Mutating a minibinder against an Eagleeyevirus metalloprotease

Our target is a metalloprotease from Eagleeyevirus, or possibly one domain of it: MGRRADETPGWAAYAEEHEITSTSKIPDGREIGTLSFYVPSRNEVYISVHHPGGSVNVYTHELGHAIDFQWQGGGKTISNDPEWVKLHEENILNNESIYYYYRTGSNGTALSGRKELFAEGFAIYNQYGYNRLVSFVGSKAVADKIIEIWTKYGVIK

Our starting binder, and first reference: SISEEDVDILYDVLKKLGKKFKFRSLSDEELREVARRNVSFLIRNGYSISEFVKKFKEYFGLQ

Co-folded model of the target and the binder:
């Protein structure tokens, strides 16, 4: 283990940009400040999914996080695009028919929920296709918007 | 068709990911099928598997 993730250079700036607090807790009681790992080659801190029963494929879900983050570089994520923020806020954040993890994520924030929606939506689309994505978000219009944003960023062609 | 080298590359990194983050165990055959499916998806959507895996390793702190 060694050092807490929140003690590494760059963590505070990343946390502020992503609206996280090092002492906030995920549902299993662990502090967010200990959950990330420092990646010197990217100068970034990652906060990963810890709910293994909540994904159609946990490996594909994690590929989704990497796509959300790595293709933009510089700490920007596709899931912070204003259109993604809007679709999540208007259709997901307060939609109780959708599992809480895709609404407020690992730390109870809309930002975390947006990242988890991206990763699991990617896993579902990759593995089961469009109709299961529609079922996942409860709306053809929302699924179509997700596809539009993914196409815009080159996640899919 | 997808190359077995690409499948091997992704399979190896997924195995490391599962060990590091303590994912539920899959059989080697199951994990290789996950790798094959994702290689197919990535290639179909214009990714280079070796470059994707390099960035993936950096993101998750894998060797």
């Amino acid at each position: 283990m060694g050092r807490r993730a929140d003690e590494t250079p760059g963590w505070a700036a990343y946390a502020e940009e992503h609206e996280i607090t090092s002492t906030s807790k995920i549902p299993d009681g662990r502090e967010i400040g200990t959950l990330s790992f420092y990646v010197p080659s990217r100068n970034e801190v990652y906060i990963s999914v810890h709910h293994p029963g909540g994904s159609v494929n946990v490996y594909t879900h994690e590929l989704g996080h990497a796509i959300d983050f790595q293709w933009q570089g510089g700490g920007k994520t596709i899931s912070n695009d204003p259109e993604w923020v809007k679709l999540h806020e208007e259709n997901i954040l307060n939609n109780e028919s959708i599992y809480y993890y895709y609404r407020t994520g690992s730390n109870g924030t809309a930002l975390s929920g947006r990242k988890e929606l991206f990763a699991e939506g990617f896993a579902i689309y990759n593995q089961y296709g469009y109709n299961r994505l529609v079922s996942f978000v409860g709306s053809k219009a929302v699924a179509d918007k997700i596809i539009e944003i993914w196409t815009k960023y080159g996640v899919i062609k | 068709s997808i190359s077995e080298e690409d499948v091997d590359i992704l399979y190896d990194v997924l195995k490391k990911l599962g060990k590091k983050f303590k994912f539920r165990s899959l059989s080697d055959e199951e994990l290789r099928e996950v790798a094959r499916r994702n290689v197919s998806f990535l290639i179909r959507n214009g990714y280079s598997i070796s470059e994707f895996v390099k960035k993936f390793k950096e993101y998750f702190g894998l060797q």

Every structure and outcome here is a computed prediction of the interface, not a laboratory measurement.

1. We begin with the binder mutations F23H and L31V. F23, in a loop, rests on target V58, Y59 and E62, while L31, in helix 2, also meets target Y59. The predicted binding outlook is negative, so we keep the reference. The binder shifts: H23 retains only target V58, V31 still reaches target Y59, and binder V34 leaves target N57. Less hydrophobic cover around that tyrosine may be the cost, though either mutation could be responsible.

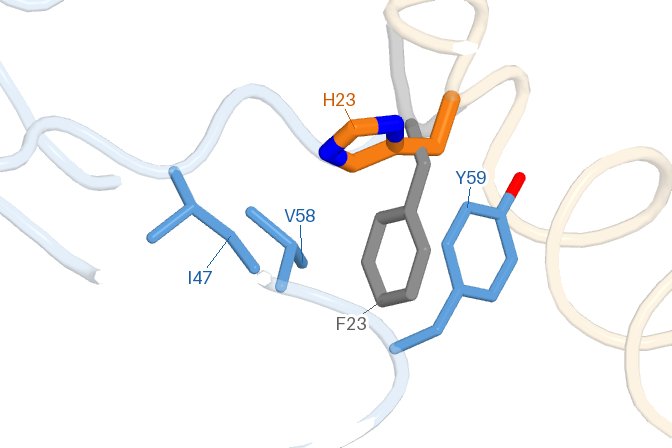
F23H near target I47, V58 and Y59, with the old binder overlaid on the new pose, the old side chain gray, the new one orange and target residues blue. Throughout, dashed lines are the polar contacts of just the one model drawn; a bond that most other predictions lack is treated as absent in the text.

2. Next come L42Q in helix 2 and E58N in helix 3. L42 only grazes target I67, and E58 has no consistent partner. The change is predicted to hurt binding badly. The variant cannot be placed reliably on the target, and the old contacts hardly explain why. Perhaps the leucine supports the binder's own core.

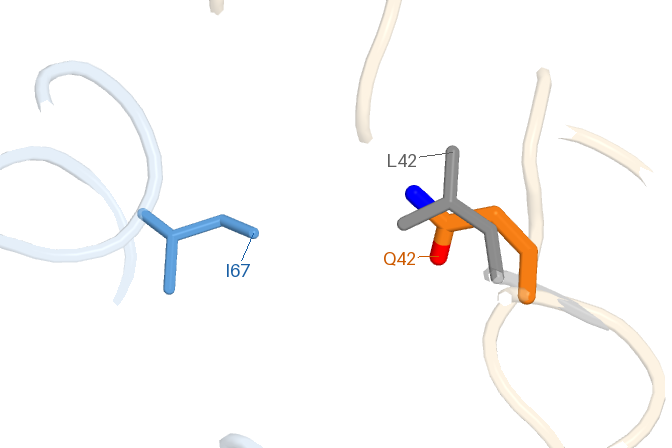
L42Q beside target I67, overlaid on the reference pose.

3. Now take F60Y alone, in helix 3, where the phenylalanine lies against target E62. Binding is estimated to be about unchanged, and we keep F60. The tyrosine hydrogen-bonds to both the side chain and backbone of target E62 and also touches target Y38. Those bonds may only repay the cost of taking polar groups out of water.

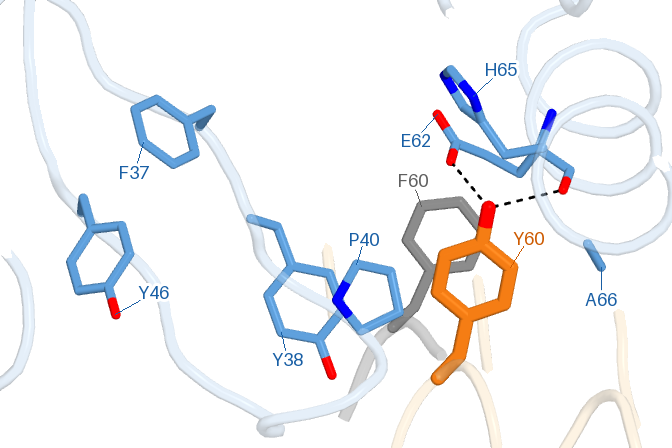
F60Y among target Y38, E62, H65 and A66.

4. This trial pairs F52Y with Y59F, both in helix 3. F52 sits against target L63, I67 and W71, and the binder's own Y59 against target R42, H65, A66 and F69. Predicted association is strongly disfavored relative to the reference, and no dependable arrangement emerges. Adding a hydroxyl at a greasy patch could be costly, as could removing one at a more polar site.

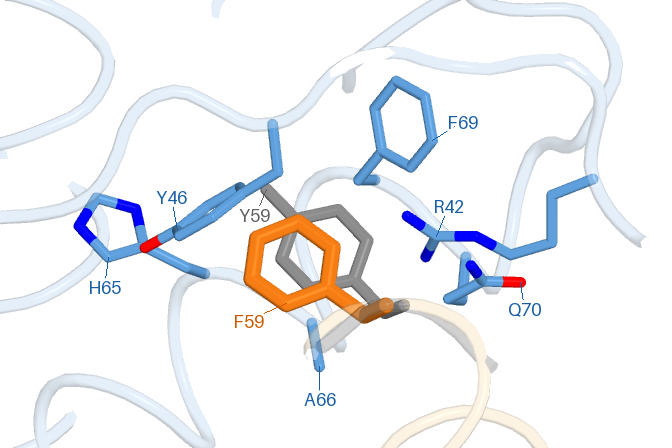
Binder Y59F near target R42, H65, A66 and F69, overlaid on the reference pose.

5. Consider N38Q with Y59L. From helix 2, N38 hydrogen-bonds to target T60 and N126 and touches L63, while binder Y59 covers the patch around target H65 and F69. This variant's modelled binding is far weaker than the reference's, and its placement is uncertain. Glutamine may be too long for those bonds, or leucine a poor substitute for a flat ring.

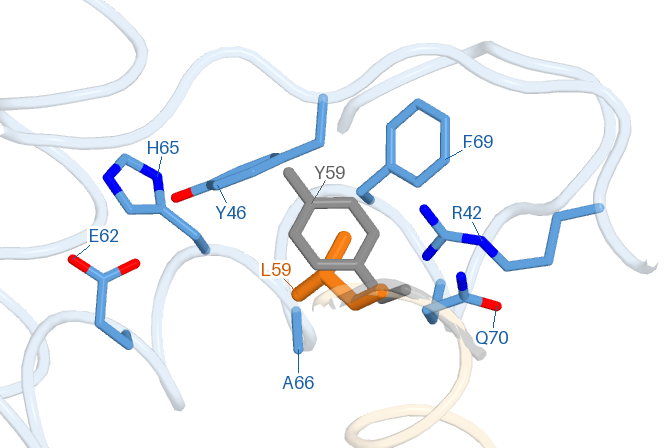
Binder Y59L near target R42, H65, A66 and F69, overlaid on the reference pose.

6. Here we have F23I and F41Q. F23 meets target V58, Y59 and E62, and F41, in helix 2, meets target F122, Y125 and N126. The computed outlook is strongly negative. The binder moves, I23 just brushes target Y59, and Q41 finds no lasting partner. Binder V34, N38 and K55 lose target N57, N126 and W71, respectively. A new salt bridge from binder R24 to target E44 apparently cannot make up for the lost packing.

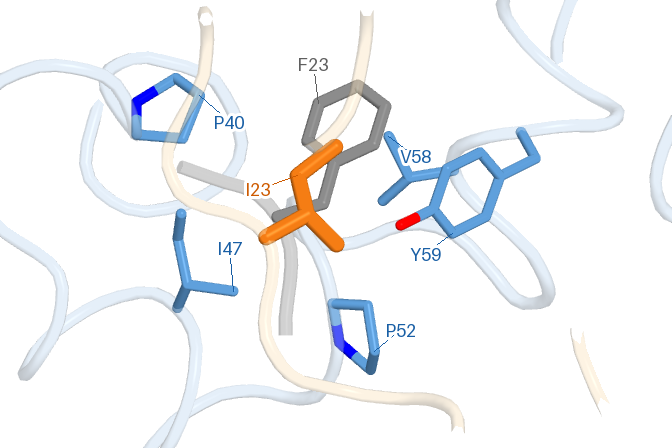
F23I near target V58 and Y59, with the old binder overlaid on the new pose.

7. We turn to G18Y in helix 1 and F56W in helix 3. G18 scarcely reaches target Y59, and F56 presses on target L63 and A66. The pair is expected to hurt binding severely, and it yields no trustworthy complex. Both mutations add bulk, so crowding is plausible at either site.

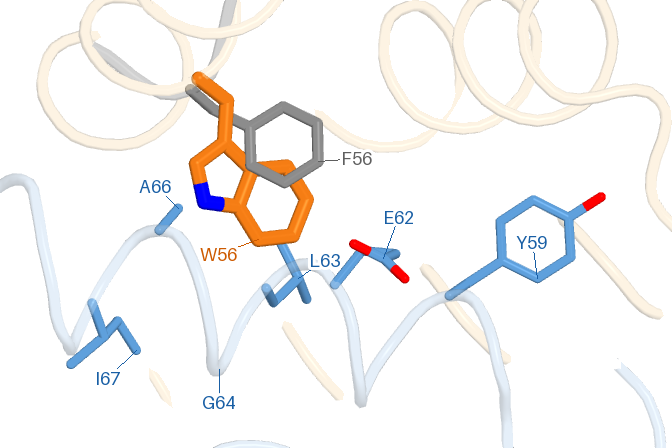
F56W near target L63, A66 and I67, overlaid on the reference pose.

8. What about Y47Q with F52H? Loop residue Y47 leans on target W71 and hydrogen-bonds to the backbone of target G154 and V155, while F52 covers target L63, I67 and W71. Estimated binding is greatly diminished, with no clear docking position. Both replacements are smaller and polar, which probably suits this hydrophobic surface poorly.

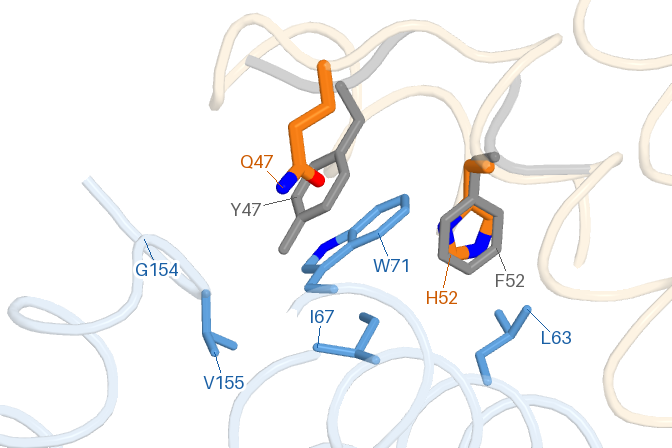
Y47Q and F52H near target L63, I67, W71, G154 and V155, overlaid on the reference pose.

9. Now we combine L14N and Y59S. L14, in helix 1, contacts target Y59, while binder Y59 lies across target R42, H65, A66 and F69. Association is predicted to be heavily disfavored, and we have no reliable new contacts to inspect. Two small polar side chains presumably leave too little surface for packing.

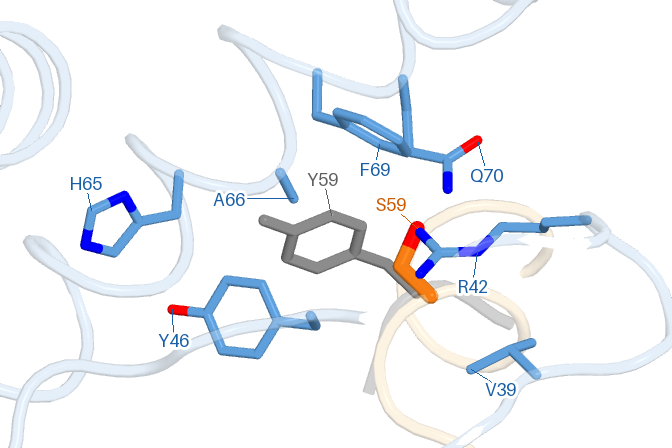
Binder Y59S near target R42, H65, A66 and F69, overlaid on the reference pose.

10. This trial joins L10V to Y59R. L10, in helix 1, lightly touches target L63, and binder Y59 occupies the site by target R42 and H65. The variant's computed binding is much weaker than the reference's, and its position is unresolved. Arginine might be repelled by target R42, but uncharged replacements fare badly too, suggesting that the tyrosine itself matters. Remember that each comes with a second mutation.

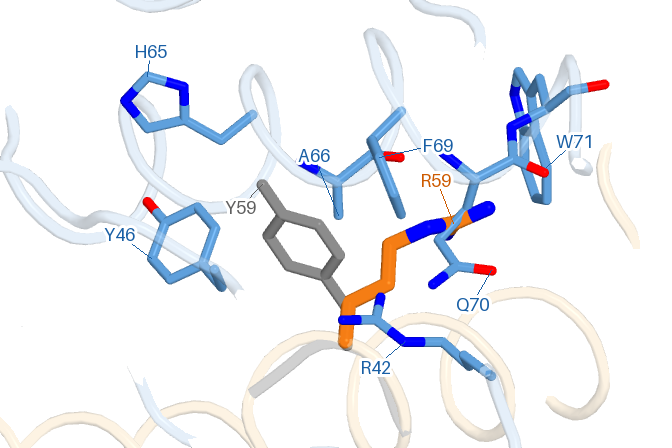
Binder Y59R near target R42, H65, F69 and W71, overlaid on the reference pose.

11. In helix 2 we try L42Y and N45Y. L42 skims target I67, while N45 rests on target I156 and hydrogen-bonds to the backbone of K157. The predicted outlook is very unfavorable, with no convincing bound arrangement. Two large rings may not fit here, and the asparagine's backbone bond is probably forfeited.

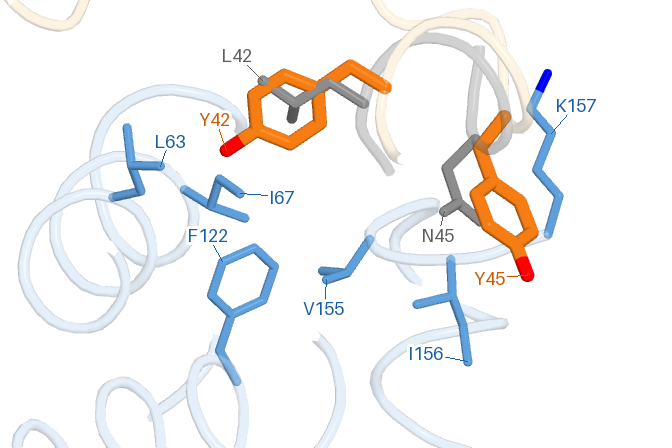
N45Y and L42Y near target I67, I156 and K157, overlaid on the reference pose.

12. Next are Y47L and F60Q. Y47 engages target W71 and the backbone of G154 and V155, and F60 adjoins target E62. The change is modelled to hurt binding greatly, leaving the binder's placement in doubt. Leucine has no hydroxyl for those backbone bonds and glutamine has no ring, so either loss could contribute.

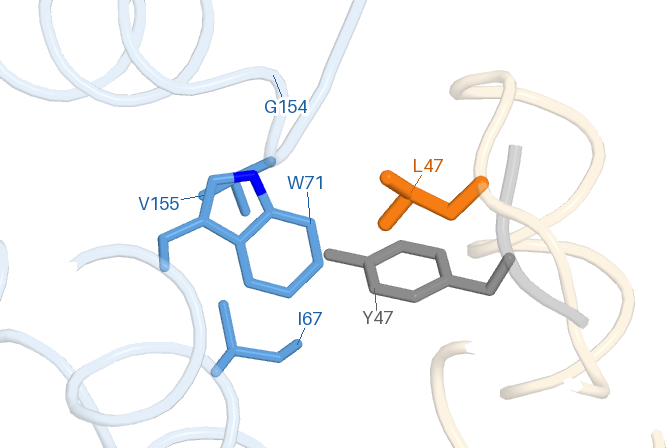
Y47L beside target I67, W71, G154 and V155.

13. Take R37N with E58R. R37, in helix 2, makes only glancing contact with target N126 and Q127, and E58 has no regular target partner. The pair is estimated to boost binding, and it becomes our reference. The binder repositions, with N37 just reaching target N126 and R58 lying against target W71. Arginine on tryptophan suggests a cation–π interaction, which the asparagine of trial 2 cannot offer. Still, we cannot credit either mutation alone.

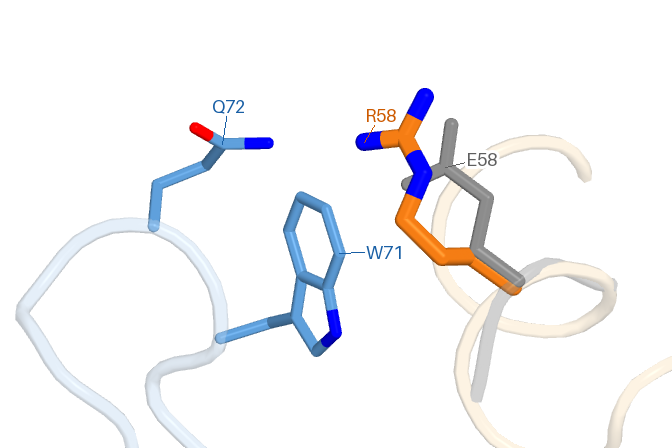
E58R near target W71 and Q72, with the old binder overlaid on the new pose.

14. On that background we make F52M, where the phenylalanine now touches target L63 and I67. Predicted association is favored over the reference, so we carry M52 forward. The methionine itself retains only target I67. As the binder shifts, however, its F60 gains target L63 and A66, while its L17 leaves target E62. A flexible side chain that stays nonpolar, unlike the earlier tyrosine and histidine, may let helix 3 settle better.

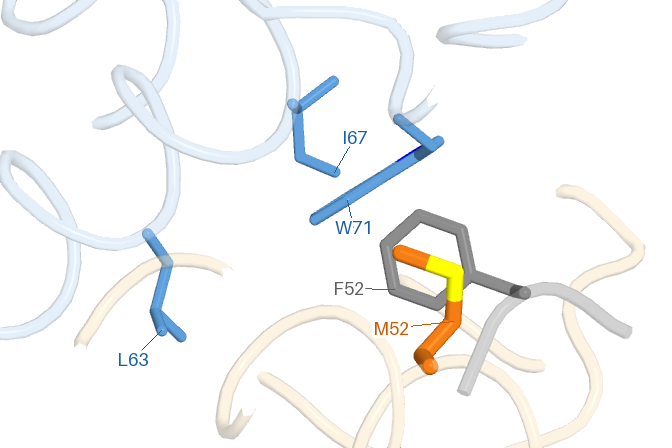
F52M beside target L63, I67 and W71.

15. We revisit F60Y, with F60 now against target E62, L63 and A66. This variant's predicted binding is weaker than the reference's, so F60 stays. The tyrosine again hydrogen-bonds to target E62 but gives up L63 and A66. In the shifted complex, binder L14 loses target L63 and binder F56 loses target A66, although binder L17 regains target E62 and binder K55 bonds to the backbone of target F69. The likely difference from trial 3 is that F60 now has hydrophobic contacts to lose.

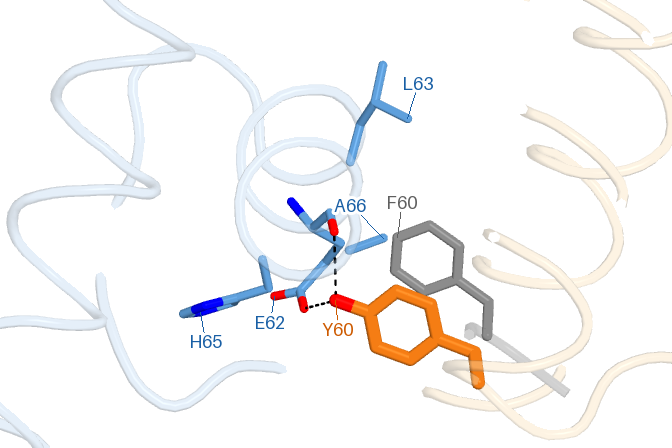
F60Y among target E62, L63, H65 and A66.

16. Now consider F21M and V34I. F21, in helix 1, has no persistent target contact, and V34, in helix 2, touches target N57. The computed binding outlook is positive, and we keep both. M21 just grazes target E62, while I34 holds target N57 and adds target Y59. Isoleucine's extra carbon may fill space beside that ring, though M21 could contribute too.

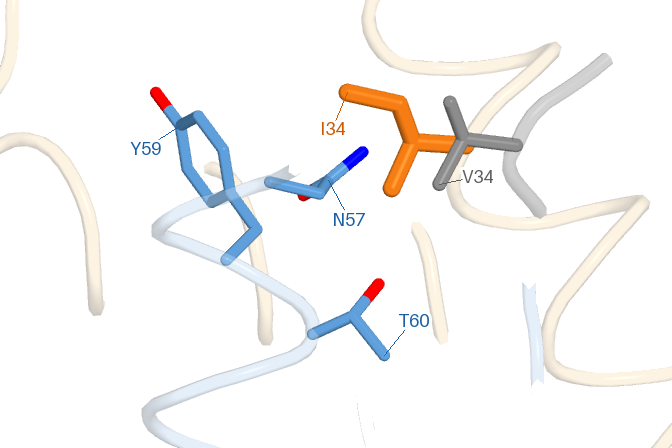
V34I beside target N57, Y59 and T60.

The best design overall carries F21M, V34I, R37N, F52M and E58R. Its interface is confidently modelled, and it is predicted to bind far better than the starting binder.

Its sequence: SISEEDVDILYDVLKKLGKKMKFRSLSDEELREIARNNVSFLIRNGYSISEMVKKFKRYFGLQ

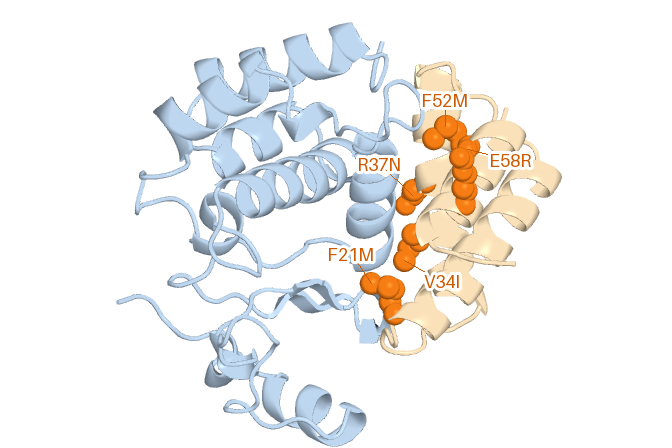
The whole final complex, with the target pale blue, the binder pale orange and side chains that differ from the start as orange spheres.

So what does this target want? The predictions favor hydrophobic cover along the target helix that includes Y59, L63, A66 and I67. Binder L14, F23, L26, L31 and I34 surround target Y59, while binder M52, F56 and F60 cover the other three. Single mutations give us the clearest evidence: flexible methionine is preferred at binder position 52 and, in that setting, phenylalanine over tyrosine at 60.

Around this core, the evidence comes from paired mutations and is less specific. The predictions favor keeping binder F41 against target F122 and Y125, and binder Y59 against target H65 and F69, with binder R58 beside target W71. They also favor the binder's existing hydrogen bonds, from N38 to target T60 and N126, and from N45 and Y47 to the backbone of the target's C-terminal loop.

They argue against swapping the binder's packing residues for small or polar ones, and against adding bulk at its positions 18, 42, 45 and 56, at least in the pairs tried. They also warn us against gaining a hydrogen bond or salt bridge at the expense of hydrophobic packing.